# Designing a two-helix minibinder against a Hypericibacter phasin domain

The target is a phasin domain-containing protein from Hypericibacter. Its binding site is mostly helical and poses a mixed chemical problem. Many of its residues are alanines, which offer a shallow, greasy surface with little to grip. Larger leucines, valines, isoleucines and methionines sit among them, and acidic and basic residues are scattered throughout. A binder has to cover the greasy parts closely while giving the charged ones suitable partners.

Everything below, structures and outcomes alike, is the output of computer prediction; no experiment has tested it.

Target sequence: MAQLTDPILPDLEKALKRHGSDVAELGRVAQRVTEMVSEAGLSALDACLALAETGTPALAASKRIADDLTTRAATIEREVGRAILTAKPV

Starting binder, a 77-residue minibinder: MSARERLERAARAIRRAIRLLREAARYAEELYRAYEGSDSPSGRRIRRIAREMIESLEEWIPALQDILEEVEEEIRR

This is the structural model for those sequences.
């Protein structure tokens, strides 16, 4: 073990850190994207509330986008969570 | 609140949503570019997820711009 060569041990440590860094970077970006998409969904819902009782056809389109934003934000969150779990447990 | 005020509030809310999604797209594009040359399994997974984020955001932004245009047209009436 002591003669397993020093160059191999540093390379293994670097590979393990790079794998963890990739997952952490993905987690950070995905969390930020999810937060912005969720806030955009809330803004679209605010638009729906403002459009209520105006009689405008834009209400239906606004509702579809708000629902889609909410649904896809949840999907992104699950996909990133799955990626983190498969990379992290060791 | 008047009909005009409701339409103007909706327009501001939609503009805010578009601004948020454009910022999110910038983050996703930066992630994609950071891992563009990676051949590792984790790098490929990151690029795929970033690409899927970008594609969704590029669908949502024009859809919201269309809605905004419709609301602004109603304000002008």
């Amino acid at each position: 073990m002591a003669q397993l060569t020093d160059p191999i041990l540093p390379d293994l440590e670097k590979a393990l850190k790079r794998h963890g860094s990739d997952v952490a970077e993905l987690g950070r970006v995905a969390q930020r994207v999810t937060e912005m998409v969720s806030e955009a969904g809330l803004s679209a819902l605010d638009a729906c509330l403002a459009l209520a009782e105006t009689g405008t056809p834009a209400l239906a389109a606004s509702k579809r986008i708000a629902d889609d934003l909410t649904t896809r934000a949840a999907t992104i969150e699950r996909e990133v969570g799955r990626a983190i779990l498969t990379a992290k447990p060791v | 609140m008047s009909a005009r005020e409701r339409l103007e509030r909706a327009a501001r809310a939609i503009r805010r949503a578009i601004r948020l999604l454009r910022e999110a797209a910038r983050y996703a594009e930066e992630l994609y570019r950071a891992y563009e040359g990676s051949d590792s399994p984790s790098g490929r997974r990151i690029r795929r997820i970033a690409r899927e984020m970008i594609e969704s955001l590029e669908e949502w932004i024009p859809a919201l711009q269309d809605i905004l245009e419709e609301v602004e047209e109603e304000i002008r009436r």

The starting binder lays two helices on the target. It is the first reference, and each trial is compared with the reference of the moment.

## Trial 1: Glu23Ile

The mutation Glu23Ile, in the binder's helix 1, increases predicted affinity, and the variant becomes the reference. Glu23 lies against the target's Met36, and Ile23 keeps that contact. A greasy side chain probably suits methionine better than a charged one does. Nearby, binder Tyr27 loses its own contact with Met36, while binder Glu74 gains a hydrogen bond to target Thr56.

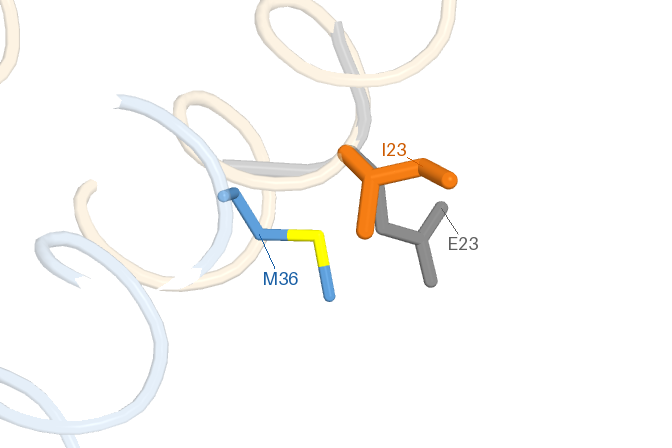
Binder mutation Glu23Ile beside target Met36, with the old side chain in gray, the new one in orange and the target in blue. Only one of the repeated predictions is pictured each time, with dashes for its possible hydrogen bonds; only those that persist from model to model count as bonds in the text.

## Trial 2: Ala13Gly, Ile14Val and Glu70Pro

Together, Ala13Gly and Ile14Val in helix 1 and Glu70Pro in helix 2 sharply decrease predicted affinity, so the reference stays. In the reference, Ala13 touches the target's Asp46 and Ala47, Ile14 also meets Ala47, and Glu70 rests on Ala58. The variant has no reliable predicted placement, so its contacts cannot be read. Glycine and proline both tend to weaken helices, which may contribute, but the trial cannot divide the blame.

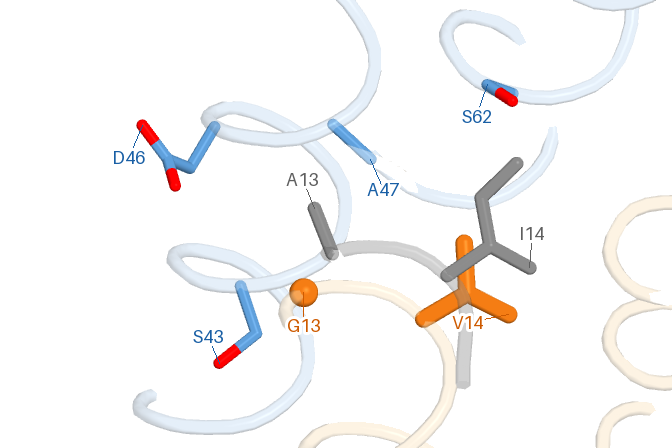
Binder mutations Ala13Gly and Ile14Val near target Ser43, Asp46, Ala47 and Ser62.

## Trial 3: Ala63Arg

For Ala63Arg, in helix 2, predicted affinity is essentially unchanged, and the mutation is not carried forward. Ala63 touches target Ile65. Arg63 keeps that contact and adds a salt bridge with target Asp68, but it also comes near target Arg64, which carries the same charge. Elsewhere, binder Glu59 loses its salt bridge with target Arg72. The gains and losses of charge pairing plausibly cancel.

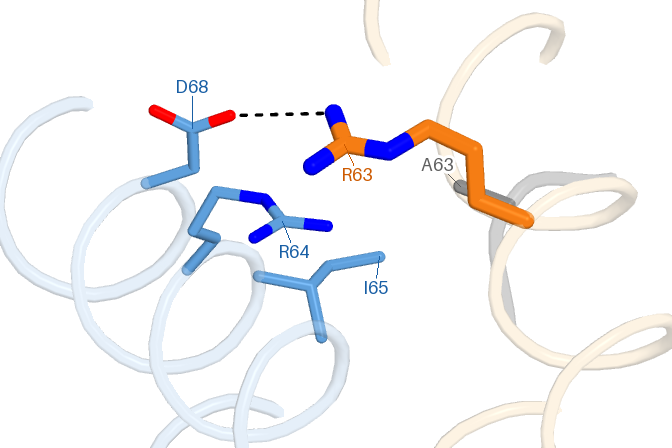
Binder mutation Ala63Arg near target Arg64, Ile65 and Asp68.

## Trial 4: Ala13Ile, Met53Arg and Trp60Gln

With Ala13Ile in helix 1 and Met53Arg and Trp60Gln in helix 2, predicted affinity decreases greatly; the reference stands. Trp60 is a broad anchor there, touching the target's Val37, Asp68, Leu69 and Arg72 and hydrogen-bonding with Asp68. Met53 covers target Ala30, and Ala13 sits by Asp46 and Ala47. The model gives no trustworthy pose for the variant. Swapping two greasy side chains for polar ones probably costs greasy contact, though no single mutation can be held responsible.

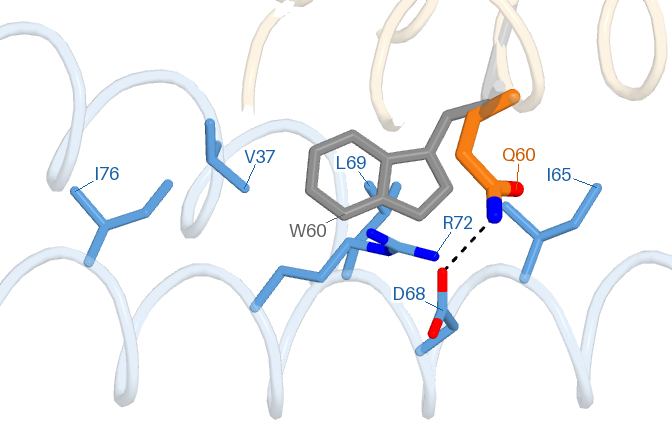
Binder mutation Trp60Gln near target Val37, Ile65, Asp68, Leu69, Arg72 and Ile76.

## Trial 5: Ala28Leu

Ala28Leu, in helix 1, causes a large decrease in predicted affinity and is left behind. Ala28 has only marginal contact with the target's Val29 and Val33, whereas Leu28 presses against Val33. That gain comes with rearrangement: binder Ala24 loses both Val33 and Met36, and binder Leu31 trades Val29 for Leu26. The larger side chain may be too bulky for this spot and push its neighbors out of place.

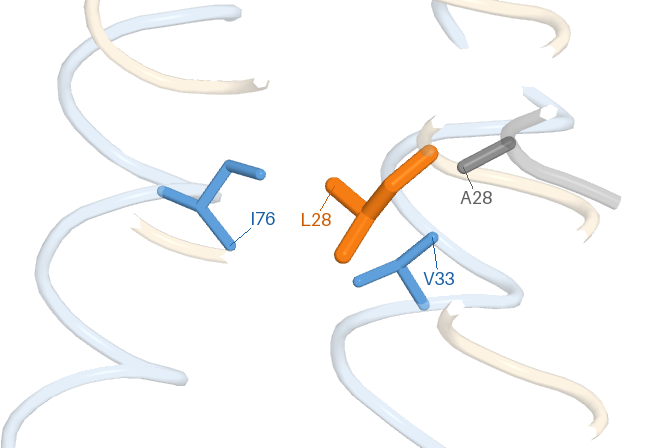
Binder mutation Ala28Leu near target Val33 and Ile76.

## Trial 6: Arg45Tyr and Leu57Phe

Arg45Tyr and Leu57Phe, both in helix 2, leave predicted affinity about where it was, and the reference does not change. Tyr45 holds the contact with target Ala83 that Arg45 has. Phe57 reaches Val33 and Val37 of the target, where Leu57 only grazes Val37. Against this, binder Ile49 loses Leu26, Glu59 loses its salt bridge with Arg72, and Trp60 loses its hydrogen bond with Asp68. The added aromatic contact may simply be offset by these losses.

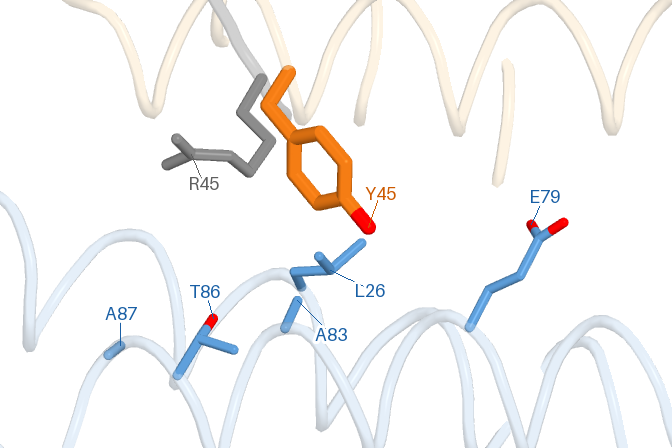
Binder mutation Arg45Tyr near target Leu26, Glu79, Ala83, Thr86 and Ala87.

## Trial 7: Ile14Leu and Ala63Ile

The pair Ile14Leu, in helix 1, and Ala63Ile, in helix 2, brings a steep decrease in predicted affinity, and neither is kept. Ile14 meets target Ala47, and Ala63 meets target Ile65. The variant's placement is too uncertain to show what replaces those contacts. Both new side chains are greasy, so loss of greasy character cannot be the explanation; shape or size may matter, but the contacts do not settle it.

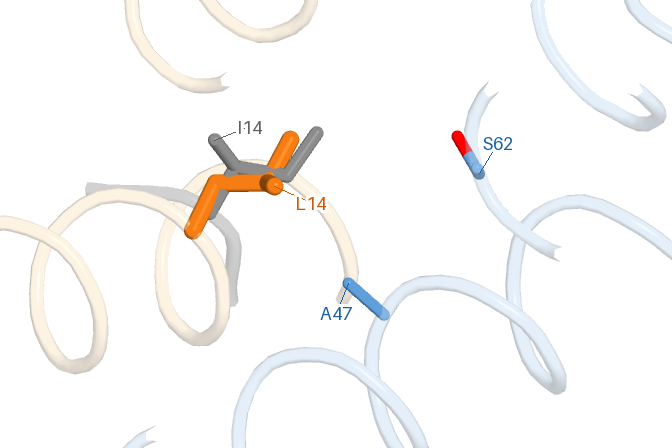
Binder mutation Ile14Leu near target Ala47 and Ser62.

## Trial 8: Leu21Ala and Ala63Thr

Leu21Ala, in helix 1, combined with Ala63Thr, in helix 2, decreases predicted affinity by a wide margin. The reference remains in place. Leu21 lies among Val37, Ala40 and Leu69 of the target, while Ala63 touches Ile65. No dependable pose is predicted for the variant. Alanine is probably too small to fill the space leucine occupies, but the threonine mutation may share the responsibility.

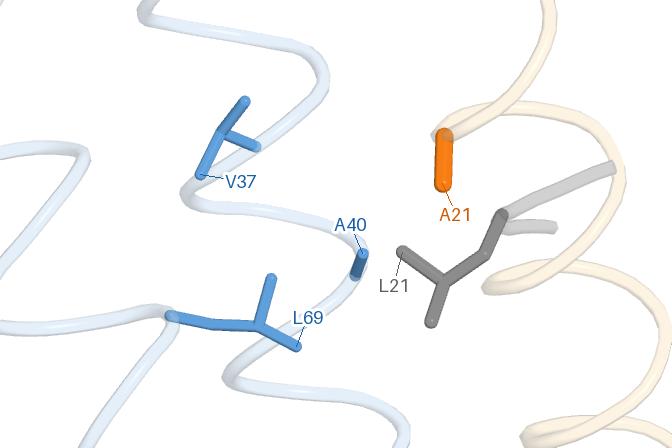
Binder mutation Leu21Ala near target Val37, Ala40 and Leu69.

## Trial 9: Leu20Phe and Ser42Thr

Leu20Phe, in helix 1, and Ser42Thr, at the start of helix 2, together increase predicted affinity and define a new reference. Leu20 touches the target's Glu39 and Ala40; Phe20 keeps both and adds Met36. Ser42 hydrogen-bonds with target Asp22, whereas Thr42 bonds with and rests against target His19. Binder Arg16 also moves its salt bridge from Glu39 to Asp46. The larger aromatic surface is a likely benefit, but the two mutations are not separated.

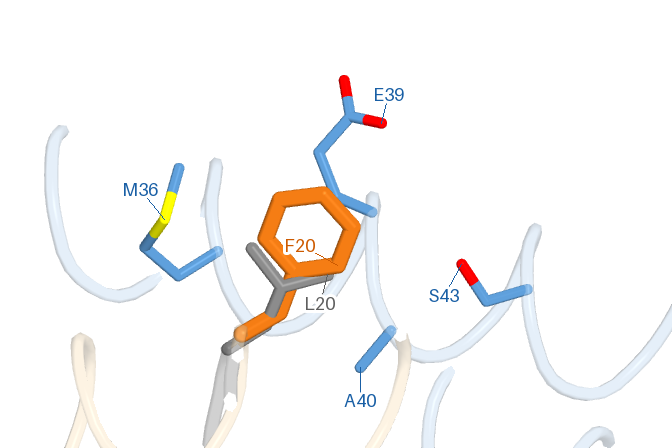
Binder mutation Leu20Phe near target Met36, Glu39, Ala40 and Ser43.

## Trial 10: Phe20Tyr and Ser56Glu

Predicted affinity increases again with Phe20Tyr in helix 1 and Ser56Glu in helix 2, and both enter the reference. Tyr20 retains Phe20's contacts with Met36, Glu39 and Ala40 of the target. Ser56 comes only marginally near target Arg72, while Glu56 forms a salt bridge with it. That pairing of opposite charges is a plausible source of the gain, though the tyrosine's share is unknown. Binder Trp60 gives up its hydrogen bond with Asp68.

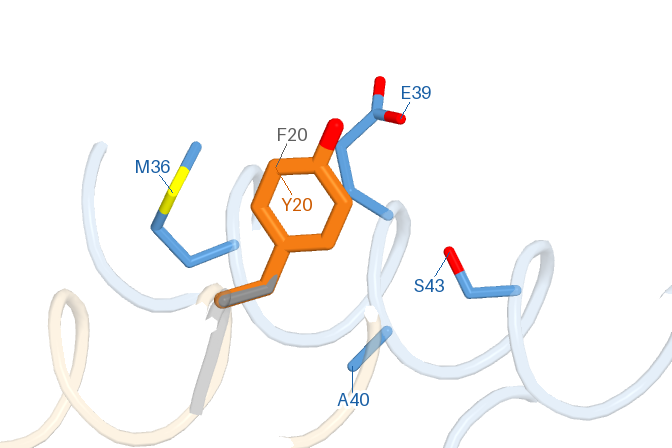
Binder mutation Phe20Tyr near target Met36, Glu39, Ala40 and Ser43.

## Trial 11: Ala10Phe, Thr42Asn and Leu64Val

Ala10Phe in helix 1, with Thr42Asn and Leu64Val in helix 2, produces a large decrease in predicted affinity, and the reference holds. Ala10 fits against target Ala47 and Leu51, Thr42 hydrogen-bonds with His19, and Leu64 covers Ile65. The variant's own contacts cannot be read with confidence. Phenylalanine may be too large where alanine sits close to the target, but the trial does not isolate it.

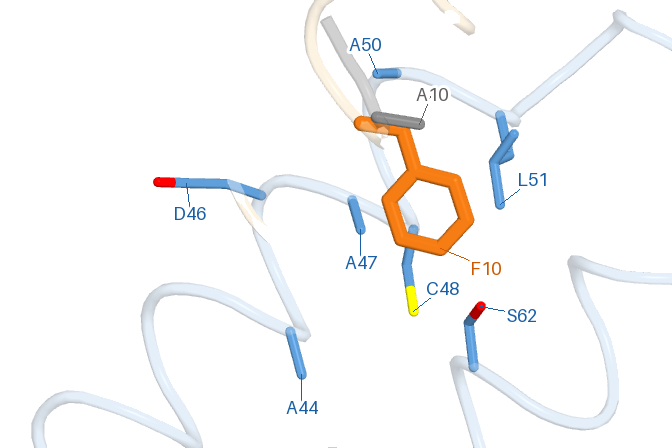
Binder mutation Ala10Phe, laid onto the earlier design's pose, near target Ala44, Asp46, Ala47, Cys48, Ala50, Leu51 and Ser62.

## Trial 12: Ile14Val

Tested alone, Ile14Val in helix 1 sharply decreases predicted affinity and is dropped. Ile14 sits firmly on target Ala47; Val14 scarcely reaches it. Two helix 2 contacts vanish as well: binder Ile49 with Ala83, and binder Met53 with Ala30. Valine's shorter side chain probably leaves a gap. This mutation also appears in the second trial, where it could have contributed to the decrease.

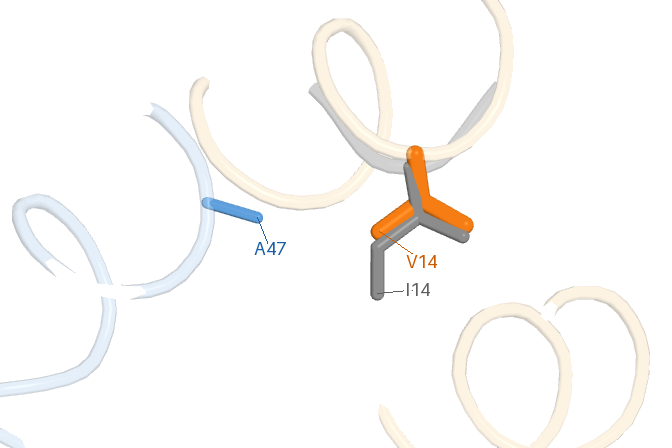
Binder mutation Ile14Val near target Ala47.

## Trial 13: Arg45Lys and Glu70Gly

Arg45Lys and Glu70Gly, both in helix 2, greatly decrease predicted affinity, leaving the reference as it was. Arg45 touches the target's Ala83, Ile84 and Thr86 and hydrogen-bonds with Thr86. Lys45 keeps the bond and Ala83 but loses Ile84. Glu70 rests on target Ala58, and Gly70 has no lasting contact. Glycine's lack of a side chain, along with its tendency to loosen helices, may be the larger problem, but the pair leaves this open.

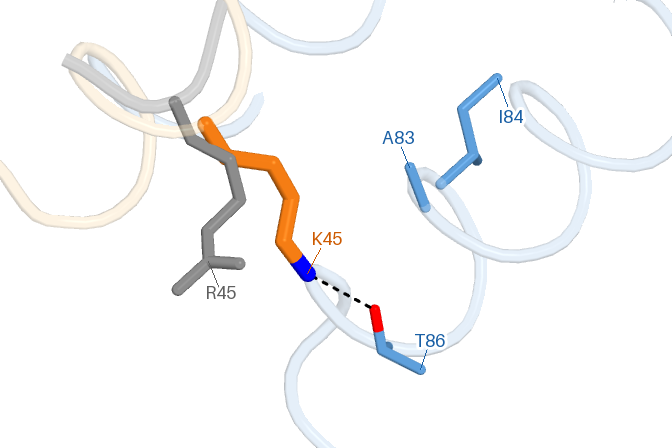
Binder mutation Arg45Lys near target Ala83, Ile84 and Thr86.

## Trial 14: Leu31Glu, Ile49Glu and Ala63Val

Leu31Glu in helix 1, with Ile49Glu and Ala63Val in helix 2, decreases predicted affinity heavily, and none is adopted. Leu31 covers target Val29; Glu31 still touches it but lies near Glu25, a like charge. Ile49 contacts Leu26, Val80, Ala83 and Ile84 of the target, and Glu49 keeps none of them steadily. Position 63 remains at the margin near Ile65. Placing acidic groups on greasy or acidic surface is the likely fault, with the shares unresolved.

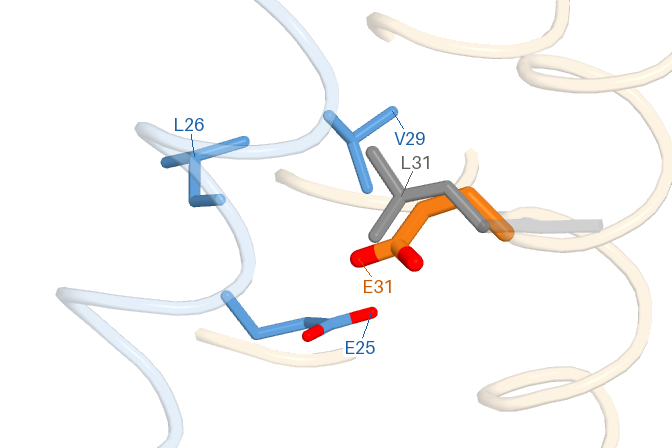
Binder mutation Leu31Glu near target Glu25, Leu26 and Val29.

## Trial 15: Tyr35His, Pro41Gly and Arg45Lys

Tyr35His, at the end of helix 1, plus Pro41Gly and Arg45Lys, near the start of helix 2, increase predicted affinity and update the reference. His35 stays against target Asp22 but hydrogen-bonds with Glu25 instead. Gly41 gains a backbone-to-backbone hydrogen bond with target Lys88, where Pro41 has no steady contact. Lys45 keeps its hydrogen bond with Thr86 and touches Ile84 and Ala87. These polar links may help, but their separate effects are unknown. Lys45 is evidently compatible with a stronger prediction, which makes Gly70 the more suspect partner in the thirteenth trial.

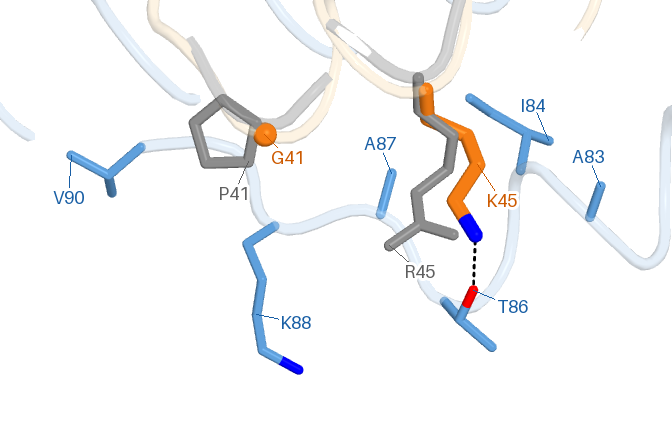
Binder mutations Arg45Lys and Pro41Gly near target Ala83, Ile84, Thr86, Ala87, Lys88 and Val90.

## Trial 16: Leu7Phe

Leu7Phe, in helix 1, decreases predicted affinity, and the reference keeps Leu7. Leu7 only skims target Leu51, while Phe7 touches Leu51, Thr54 and Thr56. Yet binder Lys45 loses Ile84 and binder Ile49 loses Val80. The local gain does not explain the decrease; the distant losses may be part of it.

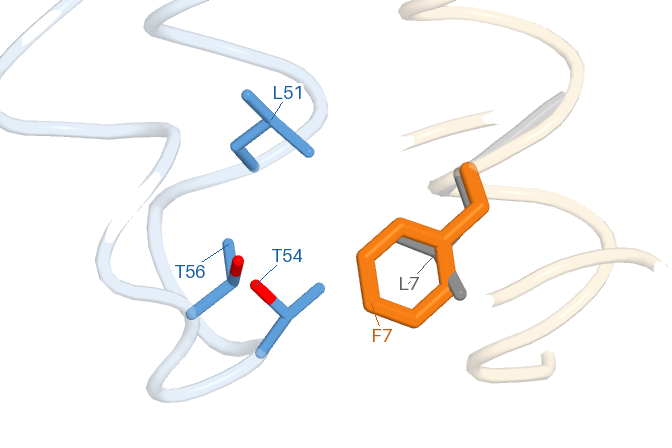
Binder mutation Leu7Phe near target Leu51, Thr54 and Thr56.

## The overall best design

The best design is the one from the fifteenth trial, with a far higher predicted affinity than the starting binder and a confidently modelled interface.

Final binder sequence: MSARERLERAARAIRRAIRYLRIAARYAEELYRAHEGSDSGTGRKIRRIAREMIEELEEWIPALQDILEEVEEEIRR

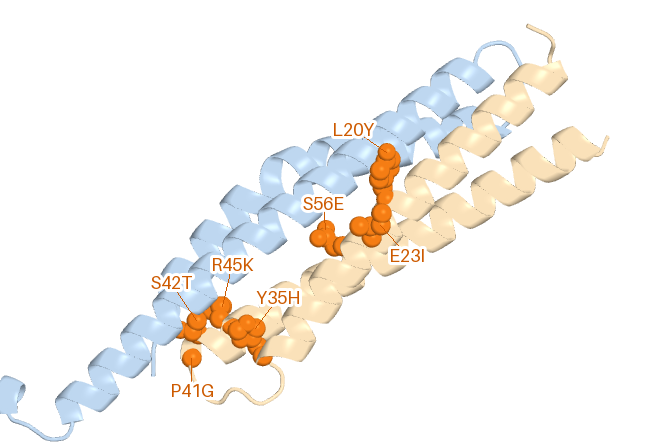
The whole final complex, with the target in pale blue, the binder in pale orange and the side chains that differ from the start as orange spheres.

## What this target wants from a binder

The predictions favor a close-fitting greasy core with charges matched around it. On helix 1, the clearest single-mutation lessons are to keep isoleucine at 14, choose isoleucine over glutamate at 23, keep alanine at 28, and prefer leucine to phenylalanine at 7. Position 20 appears to welcome an aromatic residue against Met36, Glu39 and Ala40, though its mutations always came with others. Small alanines at 10 and 13 and leucines at 21 and 31 are sensible to preserve, with the same caution.

On helix 2, Ile49, Met53, Trp60 and Leu64 supply greasy contact, and the predictions give no reason to replace them. Glutamate at 56 suits Arg72. Histidine at 35, glycine at 41 and lysine at 45 work as a set near the target's Asp22, Glu25, Thr86 and Lys88. Position 63 tolerates arginine without gain; its other replacements were never tested alone.

What to avoid is extra bulk where the fit is close, acidic groups facing greasy or acidic surface, and glycine or proline at 70, which appeared only in combinations with much lower predicted affinity. A new local contact is not enough if it disturbs contacts elsewhere.